# Side-chain replacements in a minibinder for a winged helix-turn-helix protein

The target is a winged helix-turn-helix domain-containing protein from Limnohabitans curvus.

Target sequence: MTDYMKANRSTETGIEQVRAALERGERLTPLDALNRFGLWSLASAIHALRKQGMAIDAELIDVGTRNGGSARVAQYCMASVNARDA

Starting binder sequence: SELDELSKGIKRARRDKSIQNLIIAMVLIADYYVEAGVDDVRKIKRLLKLRKRGAKVAKKYAKDPKKKKYFRQGLKTVRKLIKKLLKKAKKKNQ

Every structure and every change in binding described here comes from computation, not experiment.

## Mutant 1

Q: The starting binder is the first baseline. Its Gln20, in helix 2, grazes target Tyr4, and its Gln73, in helix 4, grazes target Ala7, Asn8 and Trp40. Characterise the binding outcome of Gln20Arg with Gln73Met.

A: Predicted binding is essentially unchanged, so the baseline stays. Arg20 forms a salt bridge with target Asp3 and a hydrogen bond to target Asn35, while Met73 rests against target Ala7 and Asn8. Binder Asp31 also switches hydrogen-bond partners. Added contacts need not bring a net gain.

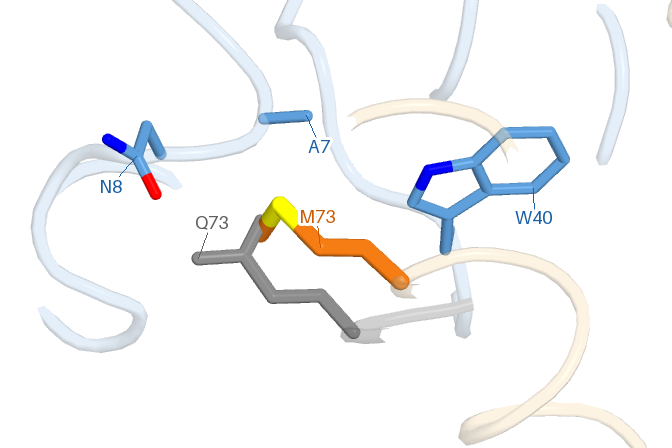
Gln73Met near target Ala7, Asn8 and Trp40, with the old side chain gray, the new one orange and target residues blue. Throughout, dashed lines are the polar contacts of just the one model drawn; the text goes by what most predictions agree on, which may be fewer bonds.

## Mutant 2

Q: In binder helix 2, Asp31 lies against target Pro30 and Ala43 and hydrogen-bonds to target Ser41 and the Leu42 backbone. Binder Ala36 skims target Leu60. Could you check whether Asp31Leu with Ala36Glu gives the target a stronger partner?

A: No, a weaker one is predicted, and the pair is dropped. No reliable bound arrangement emerges. Leucine's side chain cannot hydrogen-bond, which may matter at this polar site, but either replacement could be responsible.

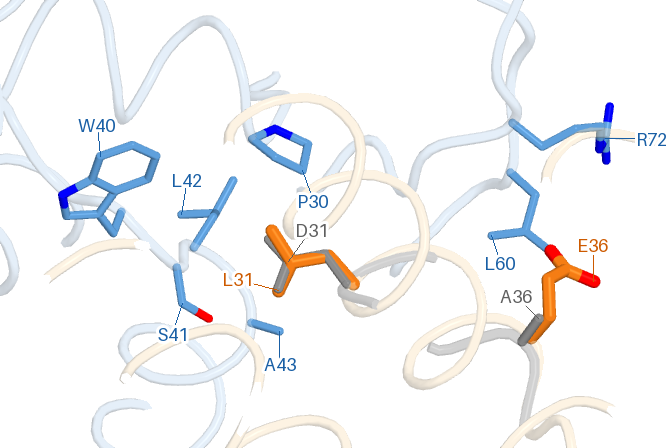
Asp31Leu and Ala36Glu laid onto the baseline pose, near target Pro30, Ser41, Leu42 and Leu60.

## Mutant 3

Q: In binder helix 4, Lys67 contacts target Tyr4, and Tyr70 contacts target Tyr4, Ala7 and Trp40. How does Lys67Phe with Tyr70Lys look for binding?

A: Poor; modelled binding deteriorates, and neither is kept. The mutant's placement is uncertain. Trading an aromatic ring for a charge beside target Trp40 is a plausible cost, though the replacements are not tested separately.

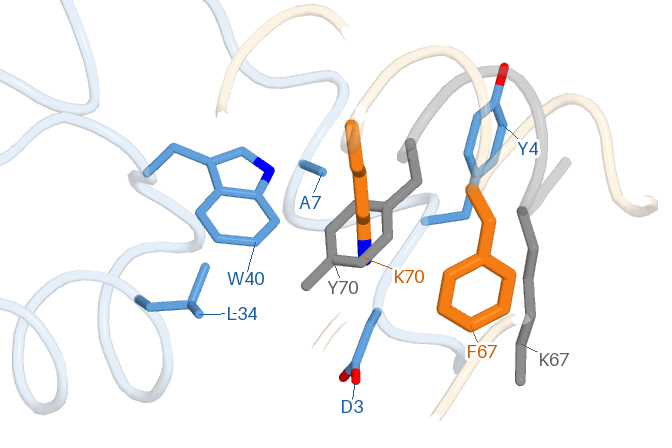
Tyr70Lys and Lys67Phe with target Tyr4, Ala7, Leu34 and Trp40.

## Mutant 4

Q: Glu35, in binder helix 2, forms a salt bridge with target Arg50, touches target Ala58, Ala74 and Tyr76, and hydrogen-bonds to that tyrosine. Is the Glu35Arg mutant a poorer binder than the baseline?

A: No, it is predicted to be roughly equivalent, and the baseline stands. Arg35 only brushes target Leu60 and Tyr76. The binder shifts: its Leu28 trades target Val73 for Leu31, its Tyr70 gains target Gly38, and its Asp31 loses hydrogen bonds. The new contacts may offset the lost salt bridge.

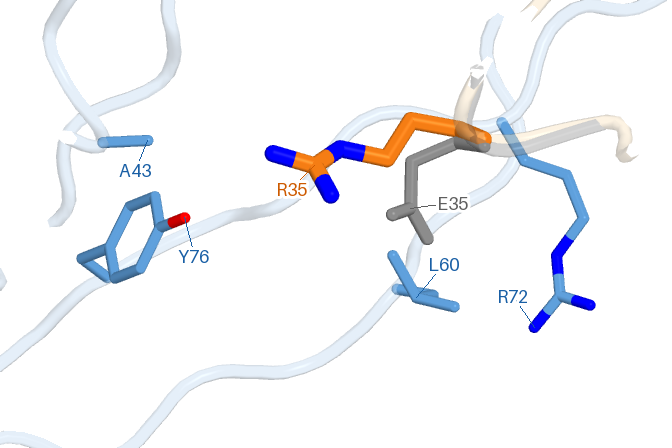
Glu35Arg, with the old binder laid onto the new pose, near target Leu60, Arg72 and Tyr76.

## Mutant 5

Q: Binder Asp31 hydrogen-bonds to target Ser41 and Leu42, and its helix neighbour Tyr32 leans on target Leu60 and Arg72. Asp31Ser with Tyr32His: good idea or bad idea for binding?

A: Bad idea; predicted binding drops, and both are discarded. The new contacts cannot be assigned with confidence. Both side chains shrink, so either may fall short of its former partners.

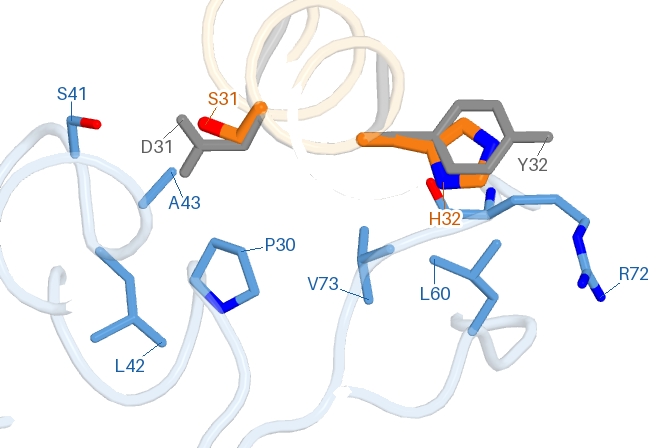
Asp31Ser and Tyr32His laid onto the baseline pose, near target Ser41, Leu42, Leu60 and Arg72.

## Mutant 6

Q: Binder Asp31 sits against target Pro30 and Ala43, while binder Tyr70 meets target Tyr4, Ala7 and Trp40. Characterise the binding outcome of Asp31Tyr with Tyr70Phe.

A: Greatly impaired binding is predicted, so the baseline remains. There is no dependable pose to inspect. A ring at position 31 may crowd the site, although losing the Tyr70 hydroxyl could also contribute.

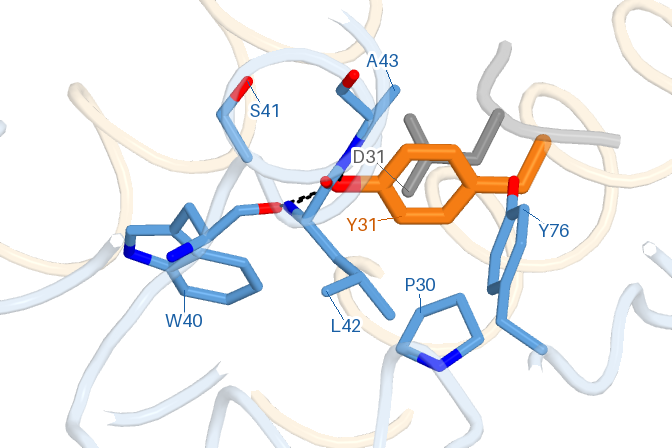
Asp31Tyr with target Pro30, Ser41, Ala43 and Tyr76.

## Mutant 7

Q: Binder Ala36 lightly touches target Leu60, and Thr77, in binder helix 4, rests on target Trp40 and Ser41. Could you check whether Ala36Val with Thr77Tyr gives the target a stronger partner?

A: No, an about equivalent one is expected, and neither is adopted. Val36 finds no lasting contact, and Tyr77 keeps the threonine's partners. The binder's Tyr70 backbone gains a hydrogen bond to target Trp40 while its Asp31 loses contacts, perhaps an even trade.

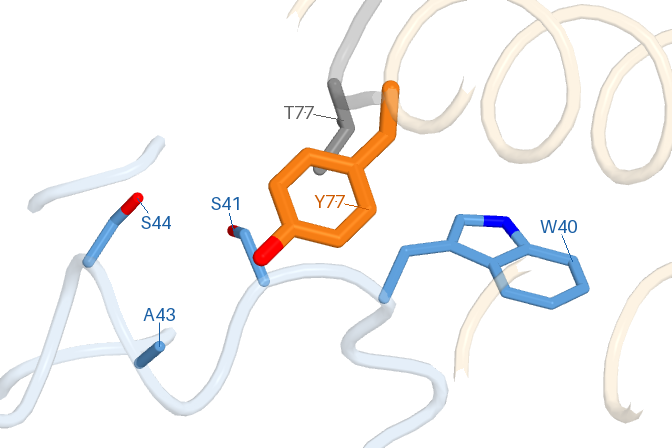
Thr77Tyr with target Trp40, Ser41, Ala43 and Ser44.

## Mutant 8

Q: Lys66, in binder helix 4, has no consistent target partner. How does Lys66Arg look for binding?

A: Unremarkable, with predicted binding about the same and the baseline retained. Binder Arg66 keeps the positive charge and just reaches target Met5, probably too lightly to matter.

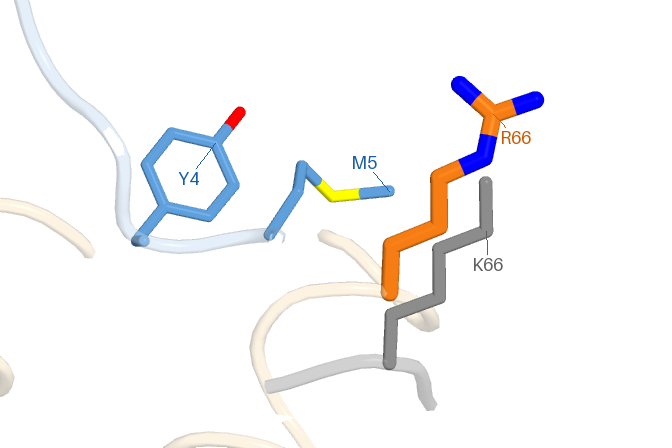
Lys66Arg with target Tyr4 and Met5.

## Mutant 9

Q: Lys17, in binder helix 2, lies near another positive charge, target Arg66. Is the Lys17Glu mutant a poorer binder than the baseline?

A: Yes, it is computed to be poorer and is set aside. Reversing the charge might seem to turn repulsion into attraction, but the mutant cannot be placed reliably, and the contacts do not explain the loss.

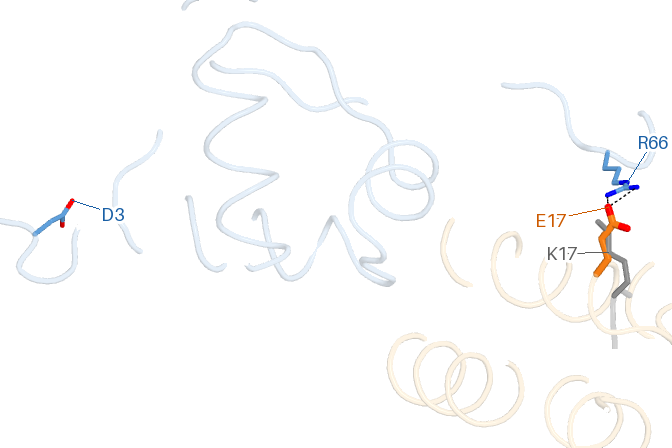
Lys17Glu with target Asp3 and Arg66.

## Mutant 10

Q: Binder Asp31 offers a small, polar side chain to target Ser41 and the Leu42 backbone. Asp31Trp alone: good idea or bad idea for binding?

A: Bad idea; computed affinity falls, and aspartate stays. Although the pose is unresolved, this loss belongs to position 31 alone. The bulky indole probably fits poorly against the target's backbone.

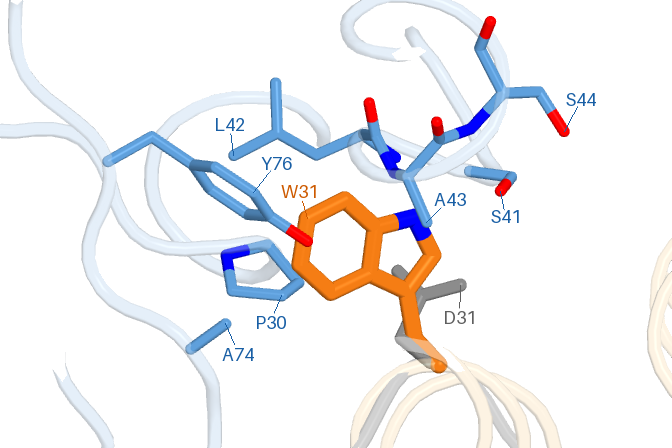
Asp31Trp laid onto the baseline pose, near target Pro30, Ser41, Leu42 and Ala43.

## Mutant 11

Q: Binder Lys66 makes no lasting contact with the target. Characterise the binding outcome of Lys66Met.

A: Modelled binding is about unchanged, so lysine stays. Met66 also finds no partner, and binder Asp31 loses its hydrogen bond to target Leu42. Charge at binder position 66 appears to matter little.

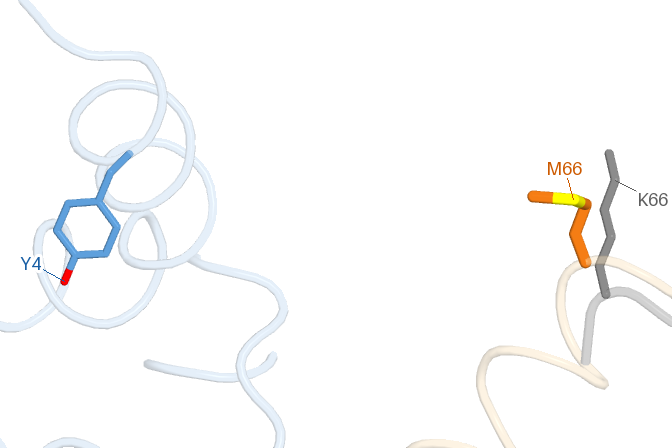
Lys66Met with target Tyr4.

## Mutant 12

Q: Binder Asp31 hydrogen-bonds to target Ser41 and Leu42, whereas binder Lys66 is unengaged. If you have time, could you check whether Asp31Asn with Lys66Arg gives the target a stronger partner?

A: No, the prediction is a weaker one, with an uncertain pose, and the baseline holds. Lys66Arg alone is neutral, which points to Asp31Asn. An amide on so short a side chain may be poorly positioned for this site.

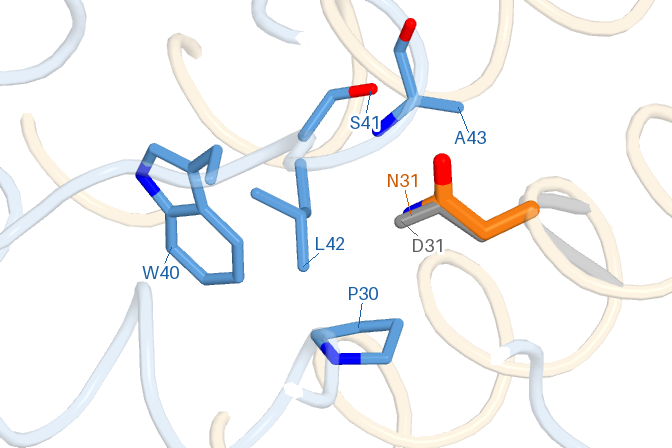
Asp31Asn laid onto the baseline pose, near target Trp40, Ser41, Leu42 and Ala43.

## Mutant 13

Q: In binder helix 2, Ile23 presses on target Trp40, and Glu35 reaches target Arg50 and Tyr76. How does Ile23Ser with Glu35Asp look for binding?

A: Very poor; predicted binding deteriorates sharply, and both are rejected. No trustworthy pose is found. Serine may leave target Trp40 less covered, and the shorter aspartate may miss target Arg50. The tolerance of Glu35Arg casts some suspicion on Ile23Ser without settling the matter.

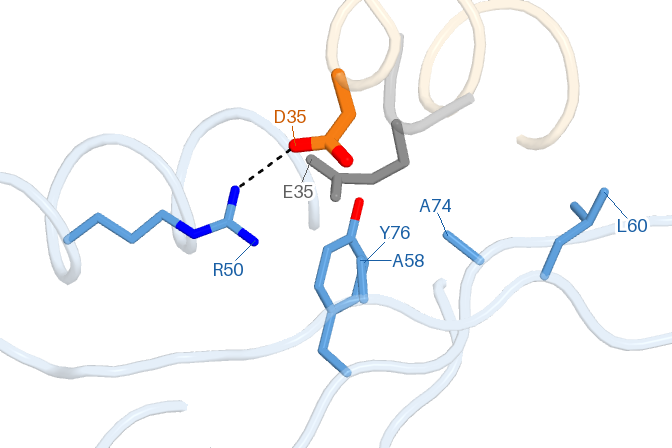
Glu35Asp with target Arg50, Ala58, Ala74 and Tyr76.

## Mutant 14

Q: Binder Gln20 grazes target Tyr4, and binder Asp31 contacts target Pro30, Ser41, Leu42 and Ala43. Is the mutant carrying Gln20Thr and Asp31Gln a poorer binder than the baseline?

A: No, it is predicted to be a far better binder and becomes the baseline. Thr20 has no persistent contact. Gln31 nestles against target Pro30, Ser41 and Ala43 and hydrogen-bonds to the target backbone at Trp40, Leu42 and Ala43.

Glutamine's amide can both donate and accept hydrogen bonds, and it extends one carbon farther than asparagine's. That reach, without a ring's bulk, could explain the contrast with the other replacements here. A contribution from Gln20Thr cannot be excluded.

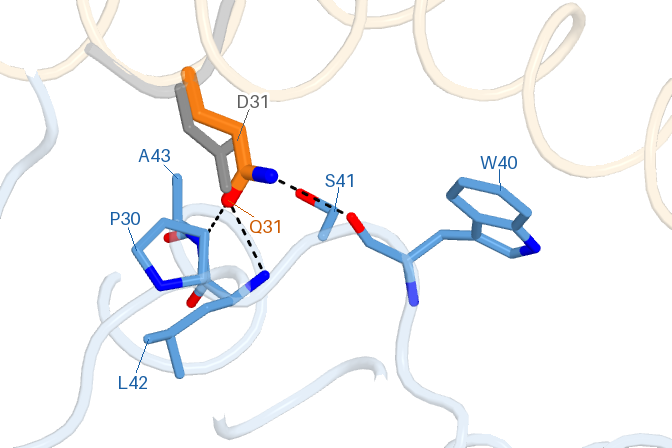
Asp31Gln with target Pro30, Trp40, Ser41, Leu42 and Ala43.

## Mutant 15

Q: In the new baseline, neither Lys17 nor Thr20 of binder helix 2 steadily touches the target. Lys17Tyr with Thr20Glu: good idea or bad idea for binding?

A: Good idea; predicted affinity rises, and both join the baseline. Tyr17 and Glu20 lie against target Arg66, and Glu20 forms a salt bridge with it. An aromatic ring and a carboxylate both suit arginine's flat, positive end, so either or both may supply the gain.

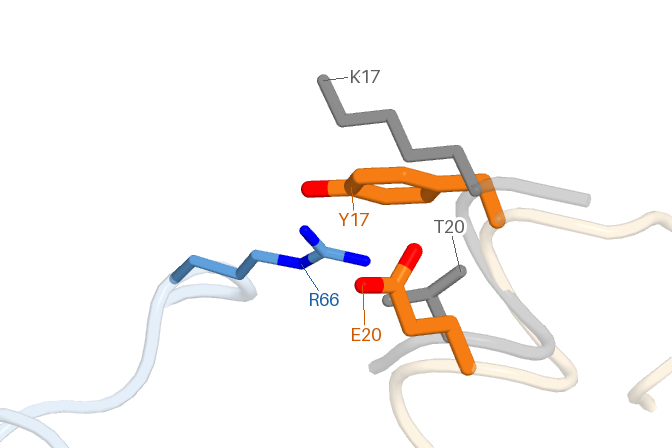
Lys17Tyr and Thr20Glu with target Arg66.

## Mutant 16

Q: Arg15 sits in a binder loop without a regular target partner. Characterise the binding outcome of Arg15Asn.

A: Improved binding is predicted, and the replacement is carried forward. Asn15 has no stable partner either, so contacts do not explain the gain. An effect on loop shape or overall charge is possible.

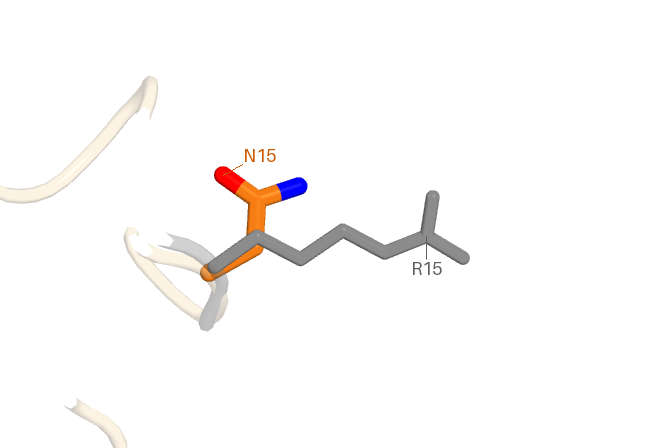
Arg15Asn, with no target residue close enough to draw.

## Mutant 17

Q: In binder helix 2, Leu28 fits against target Pro30, Leu31 and Val73, and Tyr32 against target Leu60 and Arg72. Could you check whether Leu28Gly with Tyr32Thr gives the target a stronger partner?

A: No, a much weaker one is predicted, and neither is kept. The binding geometry is unclear. Both replacements remove packing surface, and glycine tends to destabilise helices, so several causes are plausible.

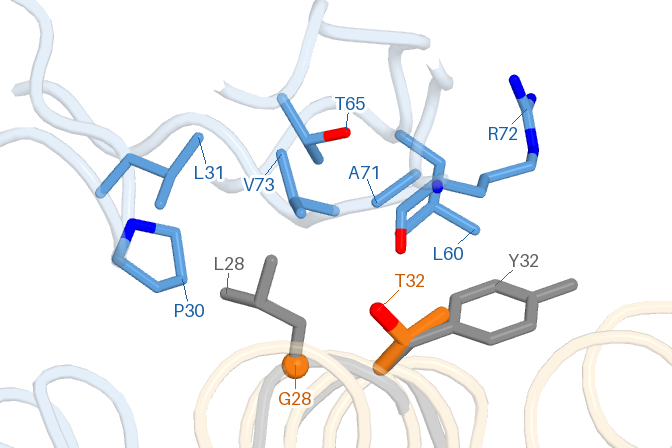
Leu28Gly and Tyr32Thr laid onto the baseline pose, near target Pro30, Leu31, Leu60, Arg72 and Val73.

## Mutant 18

Q: Binder Tyr32 rests against target Leu60 and Arg72. How does Tyr32Leu alone look for binding?

A: Very poor; computed binding deteriorates greatly, and tyrosine stays. The mutant has no convincing docked position. Hydrophobicity alone seems insufficient, and tyrosine's broad ring or its hydroxyl may be what this site needs.

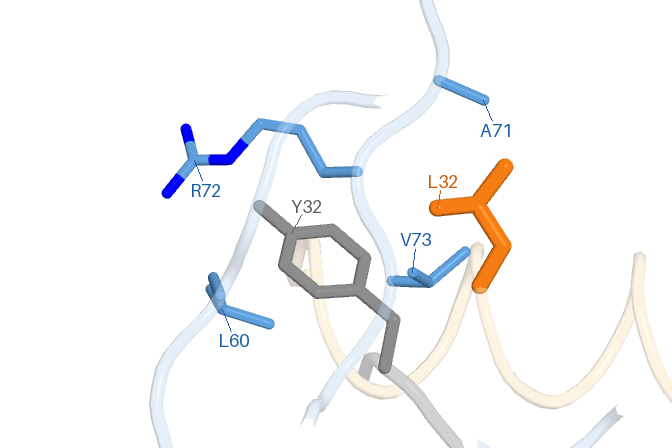
Tyr32Leu with target Leu60, Ala71, Arg72 and Val73.

## The best design and what the target favors

The best design comes from mutant 16 and is predicted to bind far better than the start. Relative to that sequence, it carries Arg15Asn, Lys17Tyr, Gln20Glu and Asp31Gln.

Final binder sequence: SELDELSKGIKRARNDYSIENLIIAMVLIAQYYVEAGVDDVRKIKRLLKLRKRGAKVAKKYAKDPKKKKYFRQGLKTVRKLIKKLLKKAKKKNQ

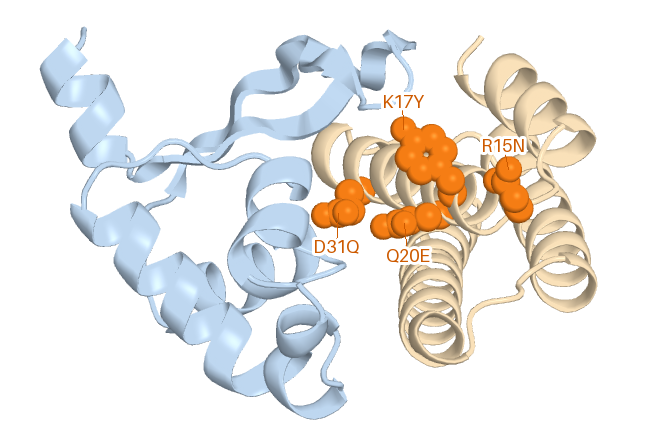
The final complex, with the target pale blue, the binder pale orange and side chains that differ from the start as orange spheres.

Binder helix 2 carries most of this confidently modelled interface. The predictions favor glutamine at position 31, bonding to the target backbone at Trp40, Leu42 and Ala43, and Tyr17 with Glu20, joining binder Asn21 around target Arg66. Both gains come from paired replacements. Asparagine is also favored over arginine at loop position 15, for reasons the contacts leave open.

The models favor keeping target Trp40 covered by the binder's nonpolar Ile23, Ile24 and Val27, helped by Tyr70 and Thr77 from helix 4. They also favor retaining binder Leu28 against target Pro30, Leu31 and Val73, and especially binder Tyr32 against target Leu60 and Arg72. Binder Glu35 pairs with target Arg50, although arginine is tolerated with a shifted pose. Binder positions 66, 73 and 77 accept the replacements tried without clear benefit.

The predictions argue against leucine at binder position 32, glutamate at 17, and tryptophan or asparagine at 31. With less certainty about individual causes, they also disfavor leucine, serine or tyrosine at 31, lysine at 70, and smaller side chains at 23, 28, 32 and 35.